Reading a nanobody interface on YbeD

The target is YbeD, a small UPF0250 family protein from Escherichia coli. The site considered here spans several of its strands, the neighbouring helices and nearby loops.

Target sequence: MKTKLNELLEFPTPFTYKVMGQALPELVDQVVEVVQRHAPGDYTPTVKPSSKGNYHSVSITINATHIEQVETLYEELGKIDIVRMVL

Starting nanobody (VHH): DVQLVESGGGLVQPGGSLRLSCAASGFIDLILAMGWFRQAPGKEREFIGGITGVNDRIYYAVSVKGRFTISRDNSKNTLYLQMNSLRPEDTAVYYCAAVVLRLGYPPTYDEYWGQGTLVTVSS

The predicted pose of the binder on its target:
């Protein structure tokens, strides 16, 4: 089943990415760096240990302006080596 | 609400294969991601792999990459886990999970879990 966010969301909208990655200090900075390239802004991401294993979950909310921005961030966040899944 | 039902667990010999299924029902158009987790007795729950619904990207934990394959059948709203080259260390209860978009301003997320299906790898 493929989610069609362009049919579900009206832009602009807050949109939160949850990024599961290795529990390493650089995870948050690497997520923010990718987000800044595609959605420049001031970010205060939250980090929680995952109850699902030895991972951290980074939550970061952008003000999404268009569907291509959202889709690009899913792709680029997934390319981070220590990221294990983008939700 | 979303409901997840796992099936396909059982007893298999080392080196064998099993295919697990996770059938999703309810408000499935709002599912952002689905994944597989497992929990062996006395151990923490471990992420196995998953799929992000927006771009269909599939992720695998290092421990199973190359042996397990995730796929889905959109016509049946079913996520699969093909497990090959099974070892006794793969013995666990396997769970399906979904992250579901809850529309609103701002949008939020809910997590849903299946009941689990037992996989035993033993001679």
């Amino acid at each position: 089943m493929k989610t069609k966010l362009n049919e579900l969301l009206e832009f602009p909208t807050p949109f939160t990415y949850k990024v599961m990655g290795q529990a390493l200090p650089e995870l948050v900075d690497q997520v923010v760096e990718v987000v800044q390239r595609h959605a420049p802004g001031d970010y205060t991401p939250t980090v929680k240990p995952s109850s699902k294993g030895n991972y951290h979950s980074v939550s970061i909310t952008i003000n999404a302006t268009h569907i291509e921005q959202v889709e690009t961030l899913y792709e680029e966040l997934g390319k981070i080596d220590i990221v294990r899944m983008v939700l | 609400d979303v409901q997840l039902v796992e099936s396909g667990g059982g007893l298999v010999q080392p080196g064998g294969s099993l295919r697990l299924s996770c059938a999703a029902s309810g408000f499935i158009d709002l599912i952002l991601a689905m994944g597989w987790f497992r929990q062996a007795p006395g151990k923490e729950r471990e992420f196995i792999g998953g799929i992000t619904g927006v771009n269909d990207r599939i992720y695998y934990a290092v421990s199973v990459k190359g042996r397990f394959t995730i796929s889905r059948d959109n016509s049946k709203n079913t996520l699969y886990l093909q497990m090959n080259s099974l070892r006794p260390e793969d013995t666990a209860v396997y769970y399906c999970a979904a992250v579901v978009l809850r529309l609103g301003y701002p949008p939020t997320y809910d997590e849903y879990w299946g009941q689990g299906t037992l996989v035993t790898v033993s001679s």

Residues are numbered sequentially along each chain, not by an antibody scheme, and CDR1, CDR2 and CDR3 are the binder's variable loops. All structures and binding outcomes here are computed rather than measured. Each trial is compared with the template, meaning the best design so far.

Trial 1. What happens when the starting binder takes two CDR2 swaps, D56Q and Y59F?

Result: Predicted affinity falls sharply. Binder D56 only grazes the target, while Y59 rests against target R84 and M85. The variant cannot be placed reliably, so its contacts cannot say whether the lost charge or the lost hydroxyl matters.

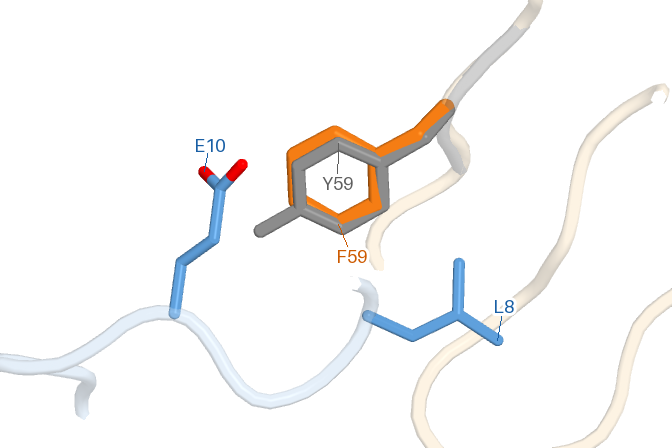
Y59F, with the old binder overlaid on the new pose, shows the old side chain in gray, the new in orange, and target L8 and E10 in blue. Each close-up shows one of several predicted models, with close polar atoms joined by dashes; the text follows the consensus of the predictions, so the two can differ.

Trial 2. How does Y59Q fare alongside V99W in CDR3?

Result: The pair is predicted to be neutral, and the template stays. Binder Q59 trades the ring's packing for hydrogen bonds to the backbone of target G78 and V83. Binder W99 keeps valine's contact with target L87 and also reaches M20 and M85. Gains and losses may cancel.

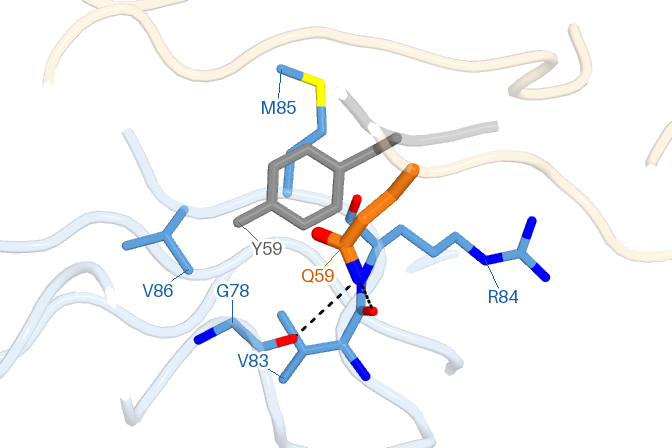
Y59Q is shown with target G78, V83, R84, M85 and V86.

Trial 3. What does R57N, in CDR2, do alone?

Result: It is expected to hurt greatly. Binder R57 lies against target G78 and hydrogen-bonds to its backbone. Asparagine may be too short to do the same, though the variant has no dependable pose to confirm this.

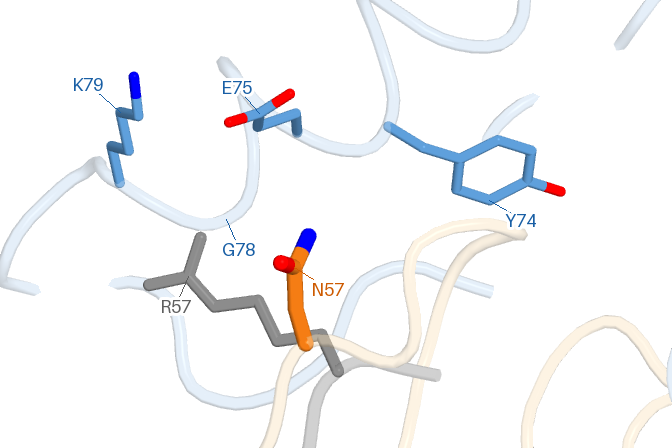
R57N is shown with target Y74, E75, G78 and K79.

Trial 4. What about L32N in CDR1 with G53E and N55V in CDR2?

Result: Predicted affinity is lower. Binder position 32 stays at the fringe, and V55 gains packing on target E71, Y74 and E75. Binder E53 now meets target M1, but the backbone hydrogen bonds from binder positions 31 and 53 to target T3 disappear. That loss may contribute, although no swap is tested separately.

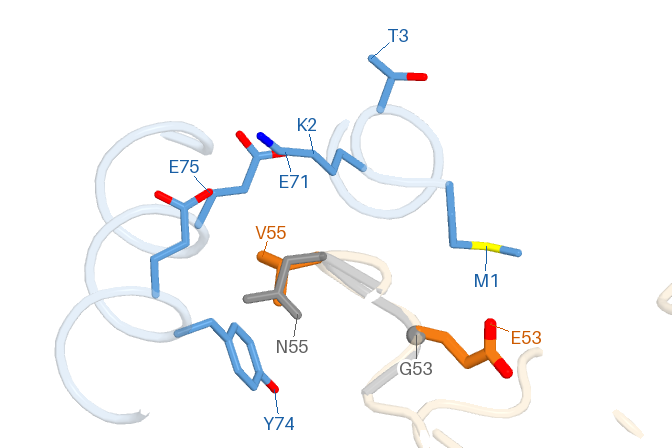
N55V and G53E appear with target M1, T3, E71, Y74 and E75.

Trial 5. How does the binder respond to one swap in each loop, L30Y, G53S and V99W?

Result: Predicted affinity rises, and all three swaps enter the template. Each position keeps its partner: binder Y30 lies on target L8, binder S53 retains the backbone bond to target T3, and binder W99 covers target L87. Binder F37 also gains contact with target M20. The larger rings plausibly bury the two leucines better, but the credit belongs to the set.

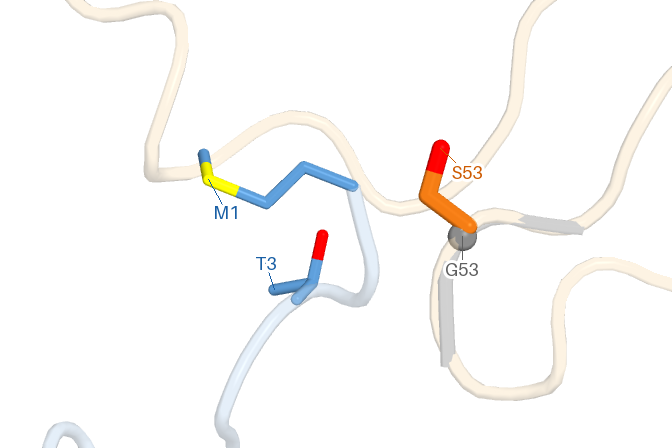
G53S is shown with target M1 and T3.

Trial 6. What follows from G50Y, I51V and N55E, all in CDR2?

Result: The modelled interface deteriorates. Binder Y50 reaches target M85, V86 and L87, while V51 makes no lasting contact. Binder E55 bonds to the backbone of target E75 but brings two negative charges together. The pose shifts, and binder A33 leaves target L87. Crowding, repulsion or both could be responsible.

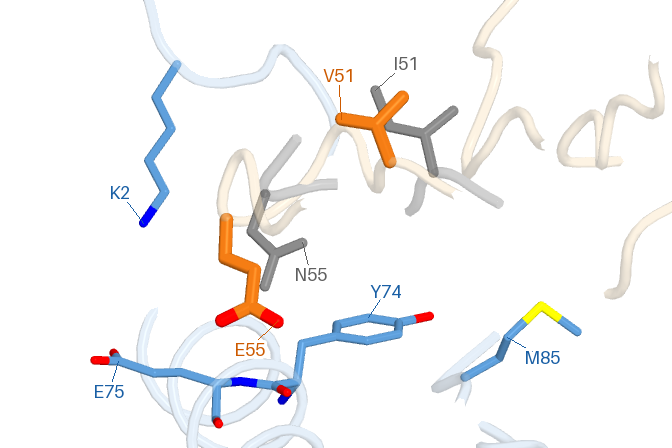
N55E and I51V appear with target K2, Y74, E75 and M85.

Trial 7. What if L32N is paired with Y109Q in CDR3?

Result: Predicted affinity is slightly higher, and both swaps join the template. Binder N32 hydrogen-bonds to target Y74, which leucine only brushes. Binder Q109 gives up tyrosine's bond to that same residue, along with its hold on target T16, K18 and L87. The new bond, plus fresh packing of binder Y30 on target L5, may just outweigh the losses.

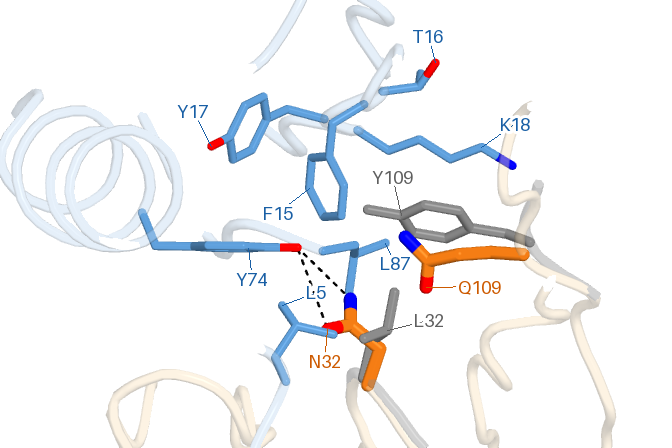
Y109Q and L32N appear with target L5, T16, K18, Y74 and L87.

Trial 8. What is the effect of Y105S in CDR3?

Result: The swap is predicted to be mildly deleterious. Binder Y105 sits against target P14, whereas serine finds no stable partner. Aromatic rings pair well with proline, and the small cost suggests a supporting contact.

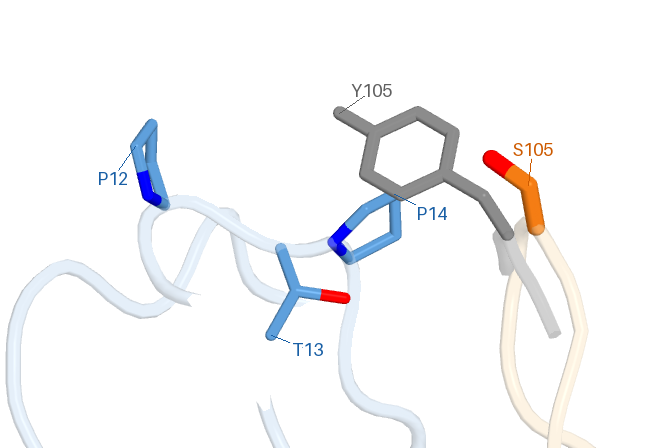
Y105S is shown with target P12, T13 and P14.

Trial 9. How does G50I, in CDR2, fare by itself?

Result: Predicted affinity falls steeply. Isoleucine packs against target M85, which glycine hardly reaches, but binder T52 loses both its contact with target Y74 and its hydrogen bond to the backbone of target V86. Together with trial 6, this suggests that bulk at binder position 50 disturbs the surrounding fit.

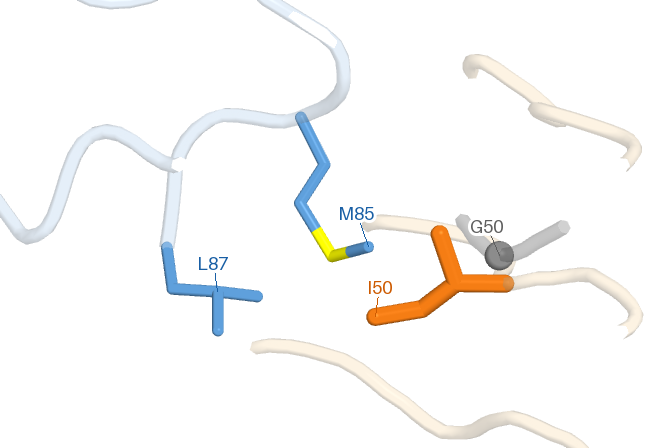
G50I is shown with target M85 and L87.

Trial 10. What do I51Y, T52R and Y59W do together in CDR2?

Result: They are expected to hurt. Binder Y51 has no consistent target contact, R52 keeps threonine's partners, and W59 adds a bond to the backbone of target R84. However, the pose moves and binder R57 lets go of target G78, a plausible cost given trial 3.

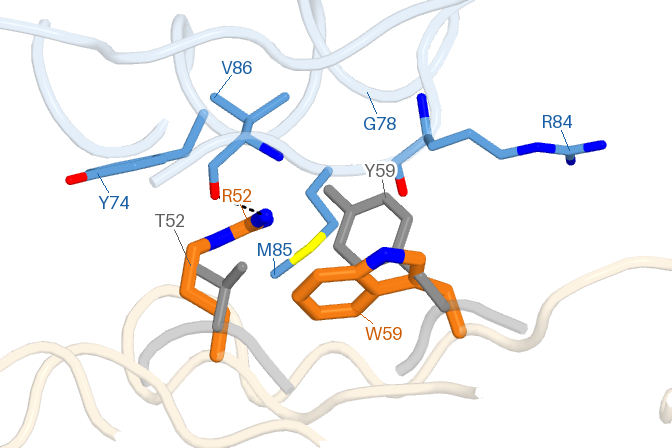
Y59W and T52R appear with target Y74, G78, R84, M85 and V86.

Trial 11. And Y59W on its own?

Result: Predicted affinity is lower than the template's. Tryptophan keeps tyrosine's packing on target R84 and M85 and extends to V86, while binder T52 loses target Y74 and V86. The bigger ring seems to displace a useful neighbour.

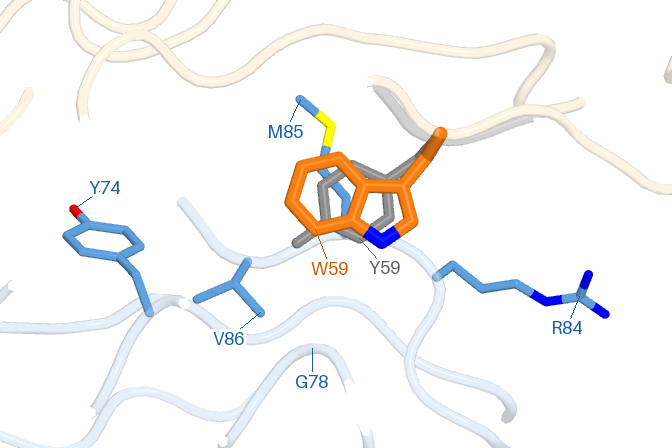
Y59W is shown with target Y74, G78, R84, M85 and V86.

Trial 12. What comes of Y30S in CDR1?

Result: The modelled interface deteriorates markedly. Binder Y30 covers target L5 and L8, but serine only skims L8, and binder T52 again loses its partners. A small polar side chain probably leaves this hydrophobic helix surface uncovered.

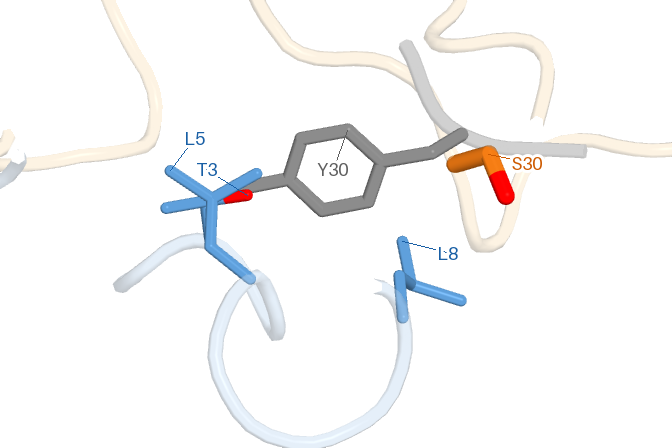
Y30S is shown with target T3, L5 and L8.

Trial 13. Where does P107Q, in CDR3, leave the design?

Result: Predicted affinity is far lower. Glutamine keeps proline's contact with target L9, adds F15, and hydrogen-bonds to T13 and the P14 backbone. Yet binder Y30 leaves target L5, and binder T52 leaves target Y74 and V86. Proline's rigidity may hold the loop in a shape that suits the wider interface.

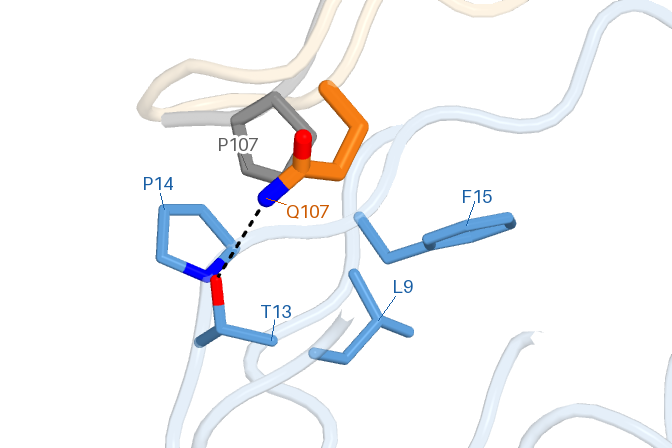
P107Q is shown with target L9, T13, P14 and F15.

Trial 14. How do Y30W in CDR1 and S53D in CDR2 combine?

Result: The pair is predicted to be strongly deleterious. Binder W30 lies on target K4 and L8 instead of L5 and L8, while binder position 53 remains marginal. Binder N32 and T52 both lose target Y74, and the bond to target V86 goes too. Either the larger ring or the new charge could be the cause.

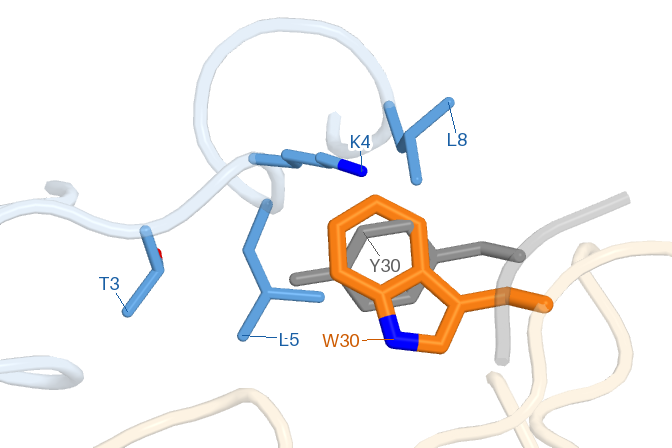
Y30W is shown with target T3, K4, L5 and L8.

Trial 15. What does D110Y do in CDR3?

Result: It is expected to help, and it enters the template. Neither side chain touches the target steadily, although binder A33 regains its packing on target L87. An indirect effect on loop shape is possible, but direct contacts do not explain the gain.

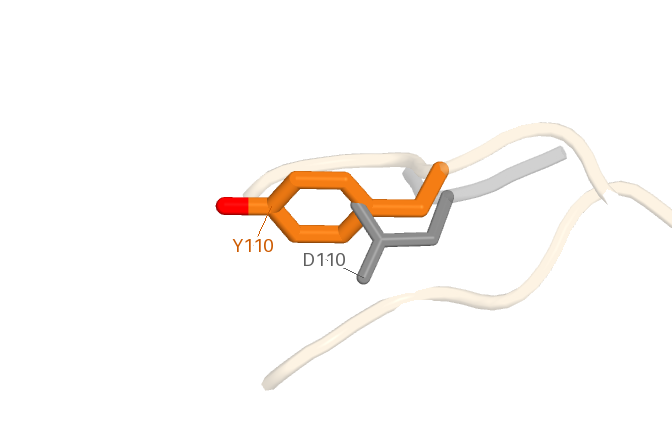
D110Y is shown with no target residue near enough to draw.

The best design overall carries L30Y, L32N, G53S, V99W, Y109Q and D110Y, and its predicted affinity is far higher than that of the start.

Final sequence: DVQLVESGGGLVQPGGSLRLSCAASGFIDYINAMGWFRQAPGKEREFIGGITSVNDRIYYAVSVKGRFTISRDNSKNTLYLQMNSLRPEDTAVYYCAAWVLRLGYPPTQYEYWGQGTLVTVSS

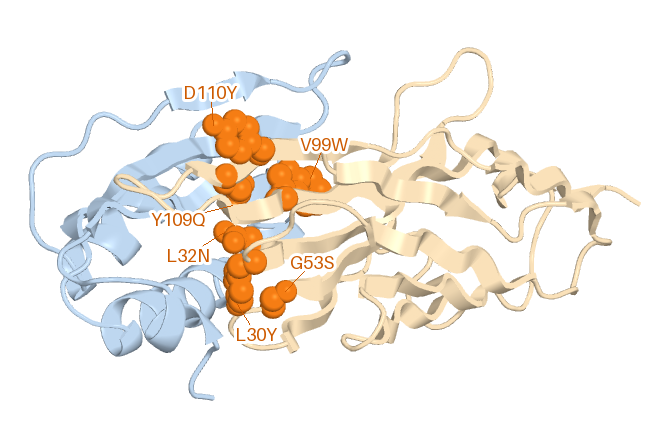
The whole final complex shows the target in pale blue and the binder in pale orange, with side chains that differ from the start as orange spheres.

The predictions favor a binder that covers YbeD's hydrophobic patches with well-fitted side chains. Binder Y30 lies on target L5 and L8, binder A33 and W99 on target L87, and binder Y59 on target R84 and M85. Framework residues F37 and F47 of the binder cover target M20, while its CDR3 sets Y105 on target P14 and a rigid P107 on target L9. Tyrosine is also preferred to aspartate at binder position 110.

The favored polar contacts run from binder T52 to the target V86 backbone, from the long binder R57 to the target G78 backbone and, less certainly, from binder N32 to target Y74. On the binder, the predictions argue against bulk at position 50, tryptophan at 59, serine at 30 or 105, asparagine at 57 and glutamine at 107. Above all, they disfavor extra local contacts that come at the expense of binder T52's hold on target Y74 and V86.